# Reading a Nanobody Interface on a YCII-Related Domain

How can one binder satisfy both greasy helical side chains and loops rich in acidic and polar groups? This site on a YCII-related domain-containing protein poses that problem. Burying hydrocarbon is generally favorable, but a polar group taken out of water needs a new partner.

The structures and binding effects described here are inferred by computation, not observed in experiments.

Target sequence: MTKYFLSLPHDSAEEPTMESMDPAELQEIIAAVGAFNTAVQEAGAFVTAGGLQPPSTATTVDYSGDTPVLTPGPFVEAKEYLGGFWIIEAENDDVAIEWAKQASRALRSRVEVRALQEEPSA

Starting nanobody: EVQLVESGGGLVQPGRSLTLSCAASGFSIFWYQEGWYRQAPGKQRELVAAIGNDRTNYADSVKGRFTISRDNAKNSIYLQMNSLRPEDTALYYCARLYNIRGRLLNVWGQGTQVTVSS

Backbone model:
């Protein structure tokens, strides 16, 4: 079993707002994400998951030089930022991609799936 | 399905206390904030108290009298209401604010009535 990181974006760097998406559509997405979470857990594939606070709340910490530098905000300026994630266990990439398809359908958005760097079997 | 169920409302005399409870069911990830809102007859729904990431926020009209708390193990939030006044009379809703893809949605309970009168 290999661990995979599934990630979803926030559509904006700014503080989240109530605007620009139909509330009924958001309710459908929330219900579908709930169903996905239940399915992953019932299959024994769930490791953990979390939502991130908005990128505007981030601090970039850089101590690669002689003194630490703290800069408000994310370390890159982009149109999309990491907004949330799952870590799942799957036998191989094909199984992990099947989970990612379900997550992407539920979110109605792109989901990136990447294996974690390998560690010895427990 | 996320569902929120409020309880603890009732009829009380001014100066008394009530504790409202809100039990949530459904998934608990991707929530951004939870809170209590109220709507008095003929008025707009207003925020009473909110809690998220160890931060609390209160409407000015309830500061010092109301306290919000959360029990993560029970997936529940509470509103302790002390020194109740007739102007606190309202239908009280709990809400969970989800942040999905950077979009906010409140999921609402059905509400519990609080009536403060002699």
């Amino acid at each position: 079993m290999t661990k995979y990181f599934l990630s979803l974006p926030h559509d904006s760097a700014e503080e989240p707002t109530m605007e620009s998406m139909d509330p009924a559509e958001l309710q459908e997405i929330i219900a579908a994400v709930g169903a996905f979470n239940t399915a992953v857990q019932e299959a024994g594939a769930f490791v953990t998951a979390g939502g991130l606070q908005p990128p505007s709340t981030a601090t970039t910490v850089d101590y690669s030089g002689d003194t630490p530098v703290l800069t408000p905000g994310p370390f890159v300026e982009a149109k999309e930022y990491l907004g949330g994630f799952w870590i799942i266990e799957a036998e191989n990439d094909d199984v992990a991609i099947e989970w990612a398809k379900q997550a992407s359908r539920a979110l109605r958005s792109r989901v990136e799936v990447r294996a974690l760097q390998e560690e010895p079997s427990a | 399905e996320v569902q929120l169920v409020e309880s603890g409302g009732g009829l009380v005399q001014p100066g008394r206390s009530l504790t409202l409870s809100c039990a949530a069911s459904g998934f608990s990830i991707f929530w951004y904030q939870e809170g209590w809102y109220r709507q008095a007859p003929g008025k707009q729904r207003e925020l009473v108290a909110a809690i998220g990431n160890d931060r609390t926020n209160y409407a000015d009209s309830v500061k010092g009298r109301f306290t919000i708390s959360r029990d993560n193990a029970k997936n529940s939030i509470y509103l302790q209401m002390n020194s109740l006044r007739p102007e606190d009379t309202a239908l009280y809703y709990c809400a969970r604010l989800y942040n999905i893809r950077g979009r906010l949605l409140n999921v609402w309970g059905q509400g519990t009535q609080v009536t403060v009168s002699s």

Numbering runs sequentially along each chain, without an antibody scheme. Residues belong to the binder unless assigned to the target, and CDR1, CDR2 and CDR3 are its recognition loops. Each round mutates the incumbent, the best design so far, and is judged against it.

## Round 1: Arg101→Asn

If the binder carried Arg101→Asn, would its binding get stronger?

Result: No, it is predicted to weaken. Arg101 in CDR3 forms a salt bridge and a backbone hydrogen bond with target Asp11, and also bonds to the backbone of target Arg108. Asparagine is shorter and uncharged, which may explain why the variant has no reliable pose. The starting design remains the incumbent.

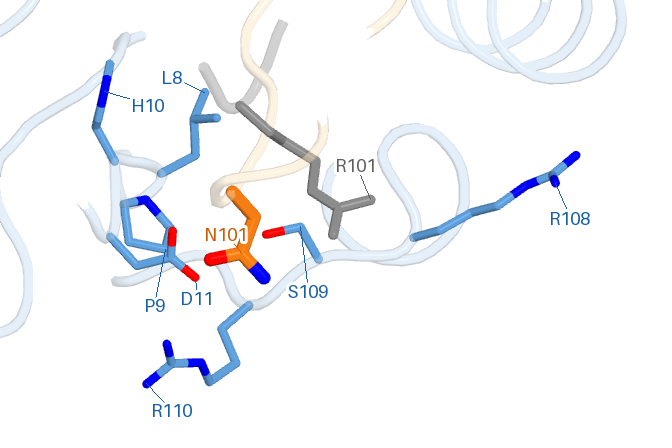
Arg101→Asn near target Asp11, Arg108 and Ser109, with the old side chain gray, the new one orange and target residues blue. Only one of the repeated predictions is pictured each time, with dashes for its possible hydrogen bonds; the text follows the consensus of the predictions, so the two can differ.

## Round 2: Gly52→Arg/Arg101→Asn/Asn106→Arg

Does Gly52→Arg/Arg101→Asn/Asn106→Arg make this binder stickier?

Result: Yes, it is predicted to be stickier. Where Gly52 in CDR2 has no steady contact, arginine forms a salt bridge with target Glu15 and a hydrogen bond with target Gln53. In CDR3, Asn101 now hydrogen-bonds to target Asp11 and Ser109, while Arg106 rests against target Met18, which Asn106 only grazes.

Since Arg101→Asn fares worse alone, the new arginines probably supply the gain, though neither is isolated. All three mutations carry forward.

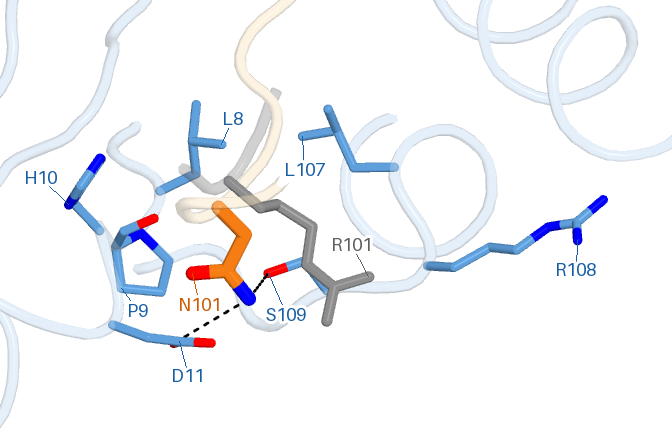
Arg101→Asn beside target Pro9, Asp11 and Ser109.

## Round 3: Asn101→Arg

What consequence does Asn101→Arg have for binding?

Result: Essentially none; predicted binding is about the same. Arginine gives up asparagine's hydrogen bonds to target Asp11 and Ser109 and bonds to the backbone of target Leu107, without recovering its earlier salt bridge. In this background, either polar residue seems serviceable. The incumbent keeps Asn101.

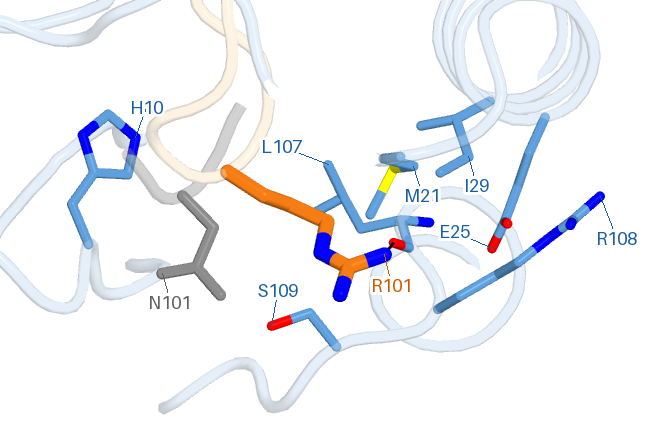
Asn101→Arg beside target Leu107, Arg108 and Ser109.

## Round 4: Gly102→Ile

Does Gly102→Ile compromise binding?

Result: Yes, predicted binding is severely compromised. Gly102 in CDR3 pairs its backbone with that of target Thr17, and the isoleucine variant cannot be placed with confidence. A side chain that branches close to the backbone may prevent the loop from taking the shape this pairing needs. Glycine stays.

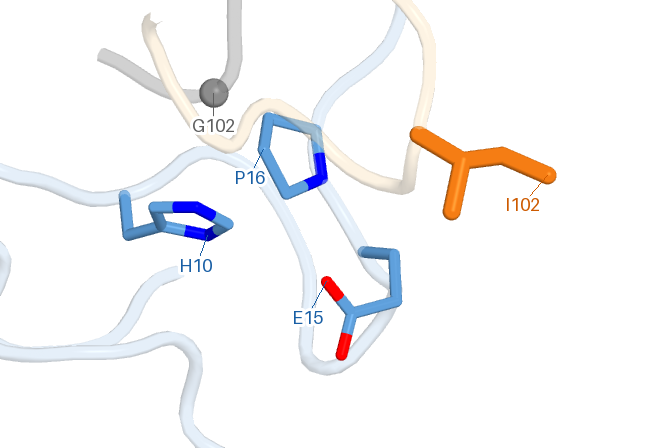
Gly102→Ile laid onto the earlier design's pose, near target His10, Glu15 and Pro16.

## Round 5: Arg52→Thr/Asn101→His/Arg106→Val

Will the target be bound less tightly after Arg52→Thr/Asn101→His/Arg106→Val?

Result: Yes, far less tightly in the prediction. No dependable pose emerges. Threonine cannot reproduce Arg52's salt bridge to target Glu15, valine has less reach toward target Met18, and histidine changes the hydrogen-bonding geometry offered to target Asp11. Any of these could contribute, and the incumbent stands.

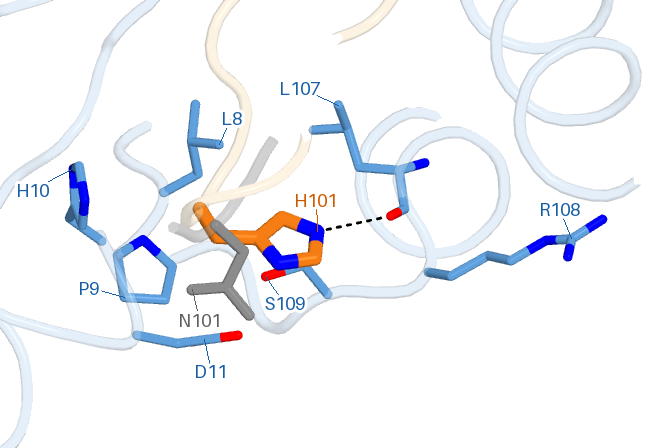
Asn101→His near target Pro9, Asp11 and Ser109.

## Round 6: Phe30→Tyr

Is Phe30→Tyr likely to improve, impair or maintain binding?

Result: It is expected to impair binding. Phe30 in CDR1 lies against target strand residues Ala49 and Gly50. Tyrosine keeps that packing and adds a hydrogen bond to the backbone of target Ala49. Elsewhere, however, Arg52 loses its hydrogen bond to target Gln53 and Arg103 its salt bridge to target Glu19. Accommodating the hydroxyl may shift the binder at a net cost, so Phe30 stays.

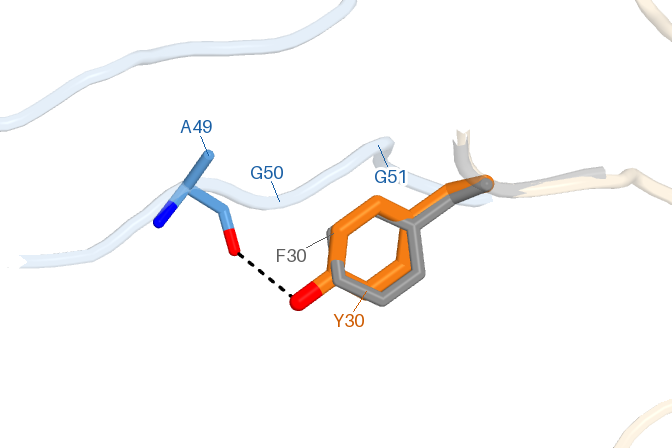
Phe30→Tyr beside target Ala49, Gly50 and Gly51.

## Round 7: Gly102→Thr

If the binder carried Gly102→Thr, would it bind more strongly?

Result: No, it is predicted to bind much more weakly. The incumbent's backbone pairing with target Thr17 gives way to an uncertain pose. Threonine is smaller and more polar than isoleucine, but both branch at the beta carbon, suggesting that shape is the difficulty. The incumbent retains Gly102.

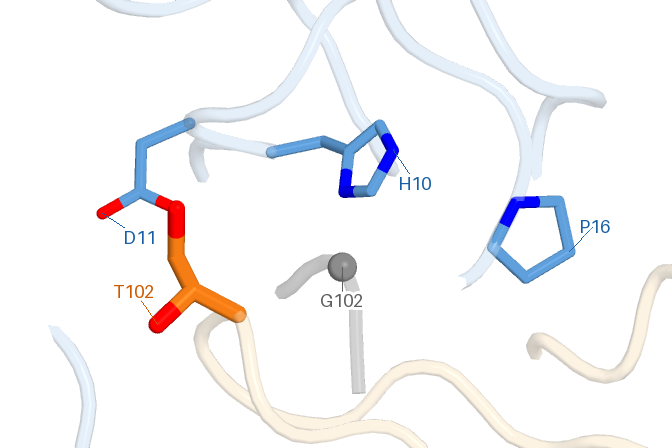
Gly102→Thr near target His10, Asp11 and Pro16.

## Round 8: Tyr32→Lys/Asn101→Lys/Leu104→Gln

Does Tyr32→Lys/Asn101→Lys/Leu104→Gln make the binder stickier?

Result: No, it is modelled as far less sticky. In the incumbent, Tyr32 in CDR1 hydrogen-bonds to target Glu15, Asn101 bonds to target Asp11, and Leu104 in CDR3 covers target Pro16, Thr17 and Met18. The variant has no trustworthy pose. Trading a ring and a hydrophobic branch for flexible polar chains may cost packing, but the effects cannot be separated. None is kept.

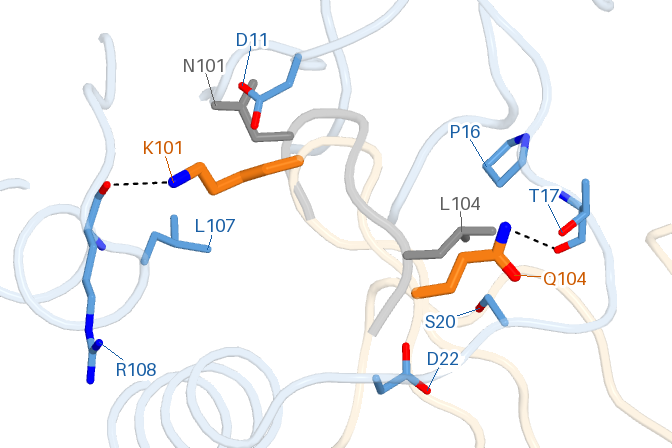
Leu104→Gln/Asn101→Lys with target Asp11, Pro16 and Thr17.

## Round 9: Ser28→Asn

What does Ser28→Asn do to binding?

Result: Predicted binding becomes stronger. Ser28 in CDR1 only brushes target Ile30 and Asn37, and asparagine makes no lasting contact at all. Its neighbor Phe27 gains packing against target helix residues Val33 and Gly34, although some hydrogen bonding to target Gln53 disappears. The benefit may be indirect, through the shape of CDR1. Asn28 joins the incumbent.

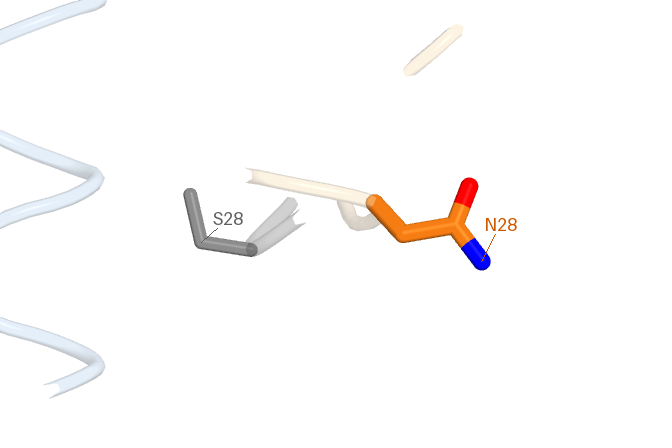
Ser28→Asn, with the old binder laid onto the new pose and no target residue close enough to draw.

## Round 10: Leu104→Ser

Is binding compromised by Leu104→Ser?

Result: Yes, the predicted loss is large. Leu104 sits against target Pro16, Thr17 and Met18 while its backbone bonds to target Thr17. With serine, no convincing complex is found. Serine has the same backbone groups, so the likely cause is the missing hydrophobic side chain, which may also hold that backbone in place. Leucine stays.

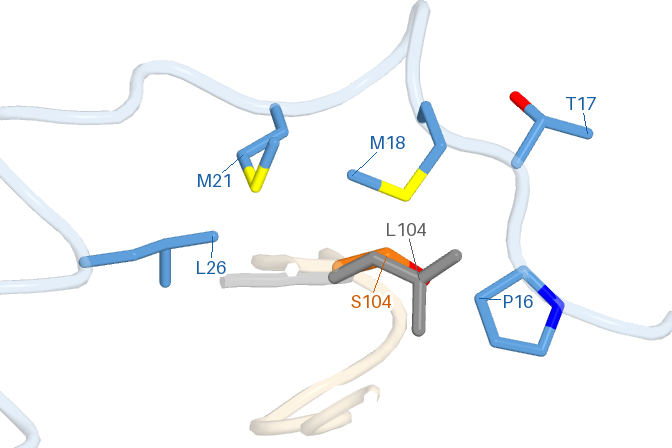
Leu104→Ser near target Pro16, Thr17 and Met18.

## Round 11: Ile100→Leu/Leu104→Tyr/Leu105→Ile

Will the target be held less tightly after Ile100→Leu/Leu104→Tyr/Leu105→Ile?

Result: Yes, the computed hold is much looser. In the incumbent's CDR3, Ile100 meets target Leu107, Leu104 covers the target loop around Thr17, and Leu105 nestles against target Leu26, Ile29 and Ile30. The replacements remain largely hydrophobic yet yield no reliable pose. Size and branching probably matter too, though no single mutation can be blamed. The incumbent is unchanged.

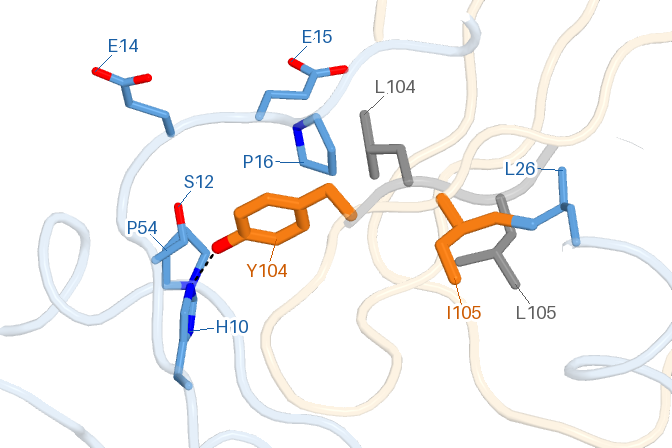
Leu104→Tyr/Leu105→Ile with target Glu15, Pro16 and Leu26.

## Round 12: Arg103→Lys/Leu104→Ser/Arg106→Asn

Would you expect Arg103→Lys/Leu104→Ser/Arg106→Asn to improve, impair or maintain binding?

Result: It is predicted to impair binding greatly. Arg103 only skims the target in the incumbent, while Leu104 and Arg106 both lean on target Met18. The variant cannot be confidently positioned. Leu104→Ser does comparable damage alone and could account for this outcome, with no evident rescue by its companions. All three are set aside.

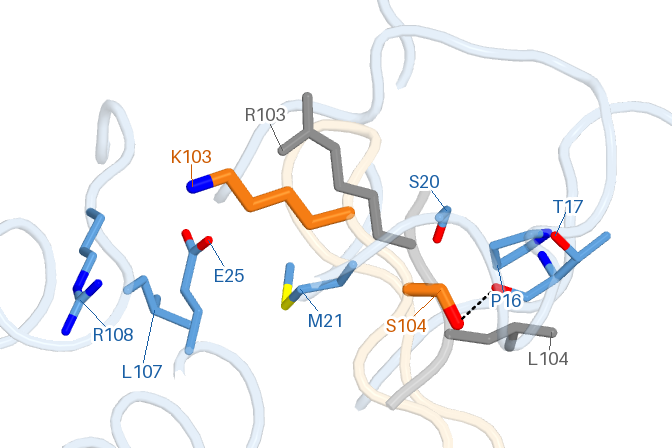
Leu104→Ser/Arg103→Lys with target Pro16, Thr17 and Met21.

## Round 13: Tyr32→His

If the binder carried Tyr32→His, would binding get stronger?

Result: No, it is predicted to weaken sharply. Tyr32 hydrogen-bonds to target Glu15 and lies against target Pro16 and Pro54. Histidine loses these contacts and engages target Gln53 instead, while Asn101 loses its bond to target Asp11. The smaller ring apparently cannot combine tyrosine's reach with its proline packing. Tyr32 stays.

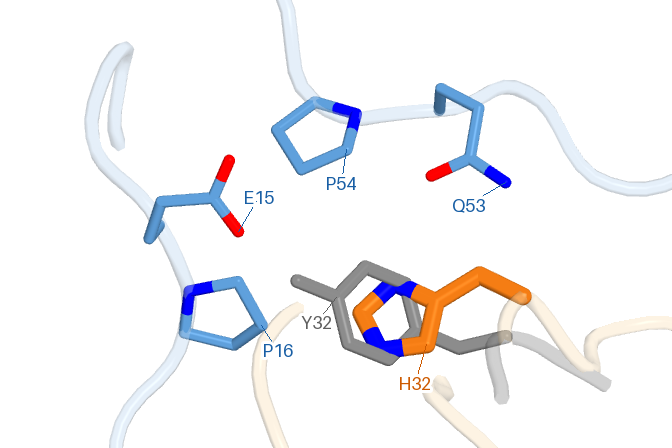
Tyr32→His among target Glu15, Pro16, Gln53 and Pro54.

## Round 14: Trp31→Val

Does Trp31→Val make this binder stickier?

Result: Yes, it is computed to be stickier. Neither residue at this CDR1 position touches the target steadily, and elsewhere Ile100 loses its packing against target Leu107. The contacts do not explain the gain. Val31 carries forward in the new incumbent.

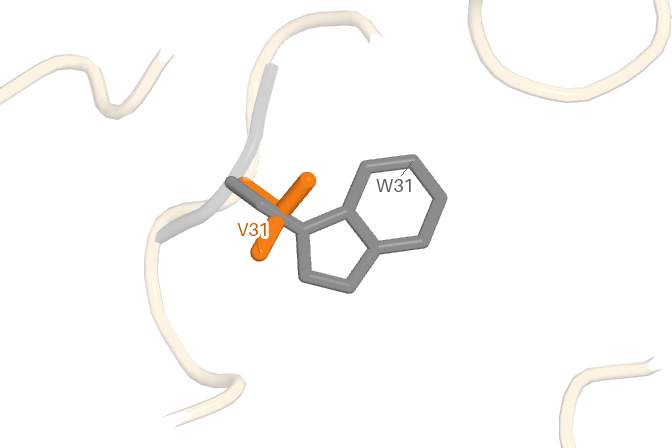
Trp31→Val, with no target residue near enough to be drawn.

## Round 15: Tyr32→Arg

What consequence does Tyr32→Arg have for binding?

Result: Modelled binding becomes weaker. Arginine replaces tyrosine's hydrogen bond to target Glu15 with a salt bridge, but gives up the packing against target Pro16 and Pro54. Asn99 also loses contact with target Pro16, and Asn101 its bond to target Asp11. Matching the charge seems insufficient to repay these losses, and the incumbent keeps tyrosine.

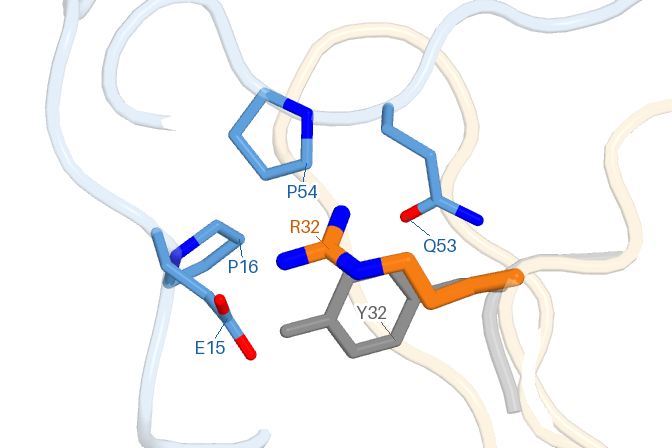
Tyr32→Arg among target Glu15, Pro16, Gln53 and Pro54.

## Round 16: Phe27→Val/Ile100→Trp/Gly102→Asn

Does Phe27→Val/Ile100→Trp/Gly102→Asn compromise binding?

Result: Yes, predicted binding suffers. Val27 meets target Ile30 in place of Phe27's spread across target Val33, Gly34 and Asn37. Trp100 presses against target Ile29, Val33 and Leu107, which isoleucine only grazes. Asn102 hydrogen-bonds to target His10 but lacks glycine's backbone pairing with target Thr17.

Position 102 can therefore hold a side chain in this combination, perhaps because asparagine is not beta-branched. The losses seem to outweigh the gains, and the incumbent stands.

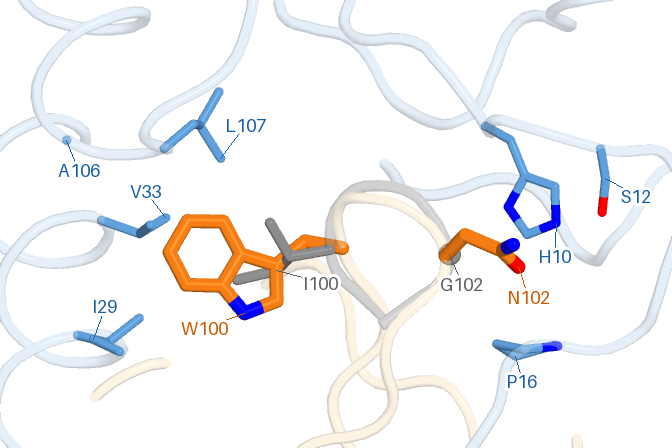
Gly102→Asn/Ile100→Trp with target His10, Pro16, Ile29, Val33 and Leu107.

## Round 17: Tyr98→Phe/Arg103→Lys/Val107→Glu

Will the target be bound less tightly after Tyr98→Phe/Arg103→Lys/Val107→Glu?

Result: Yes, less tightly according to the prediction. These CDR3 mutations change little directly: Phe98 keeps the contact with target Ile30, Lys103 keeps that with target Glu19, and Glu107, like valine, scarcely reaches target Ile30. A charge near that hydrophobic residue might be costly, but the contacts offer no clear explanation. None carries forward.

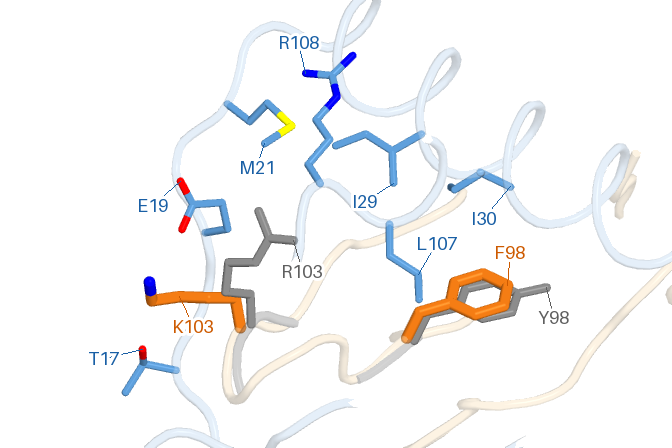
Arg103→Lys/Tyr98→Phe with target Glu19, Met21 and Ile30.

## Round 18: Tyr32→Leu/Leu105→Gly/Arg106→Asn

Is Tyr32→Leu/Leu105→Gly/Arg106→Asn likely to improve, impair or maintain binding?

Result: It is expected to impair binding. Leu32 still meets target Pro54 but has no hydroxyl for target Glu15. Gly105 gives up leucine's packing against target Leu26, Ile29 and Ile30, while Asn106 exchanges contact with target Met18 for hydrogen bonding to target Glu19. The new polar contacts probably cannot offset the combined losses, and the incumbent remains.

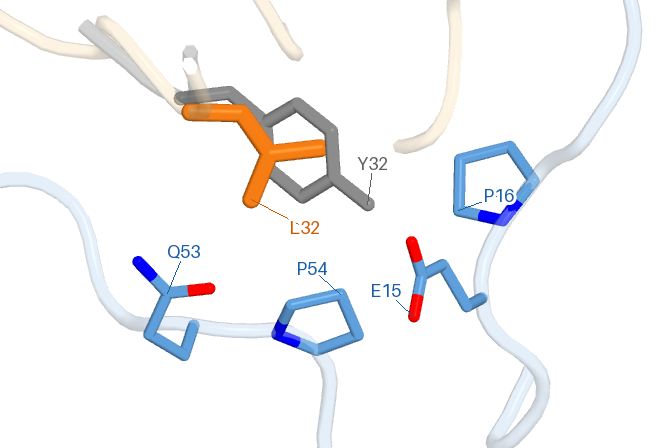
Tyr32→Leu among target Glu15, Pro16, Gln53 and Pro54.

## The best design of the series

The incumbent from round 14 ranks highest, carrying Ser28→Asn/Trp31→Val/Gly52→Arg/Arg101→Asn/Asn106→Arg. Its predicted binding is far better than the starting design's, and its interface is modelled with moderate confidence.

Final sequence: EVQLVESGGGLVQPGRSLTLSCAASGFNIFVYQEGWYRQAPGKQRELVAAIRNDRTNYADSVKGRFTISRDNAKNSIYLQMNSLRPEDTALYYCARLYNINGRLLRVWGQGTQVTVSS

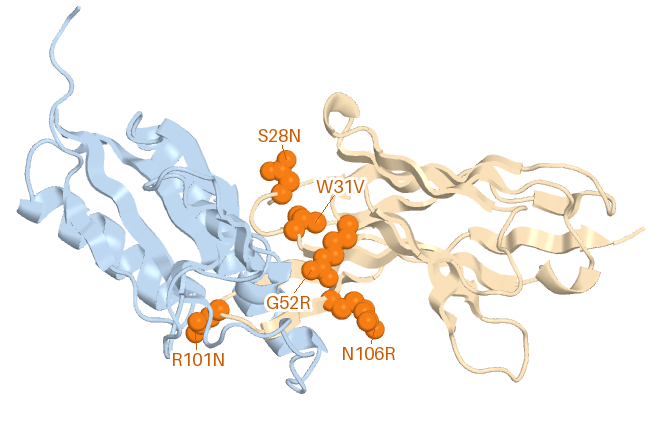
The whole final complex, with the target pale blue, the binder pale orange and side chains that differ from the start as orange spheres.

## What this target wants from a binder

The predictions favor a CDR3 that pairs its backbone with the target loop around Thr17. Glycine suits position 102, leucine at 104 covers target Pro16 through Met18, and Leu105 supplies hydrophobic contact with the adjoining helix. Position 101 accepts asparagine or arginine once Arg52 and Arg106 are present. Those arginines, favored as part of a combination, offer a salt bridge to target Glu15 and packing against target Met18, respectively.

In CDR1, the predictions prefer tyrosine at 32, which combines proline packing with a hydrogen bond to target Glu15, and phenylalanine at 30 against the target's strands. Phe27 covers the helix, while Asn28 and Val31 help without steady contacts of their own.

The predictions disfavor beta-branching at 102, a small polar residue at 104, histidine or arginine at 32, and an added hydroxyl at 30. A new hydrogen bond or salt bridge appears to be a poor trade when it disturbs the surrounding fit.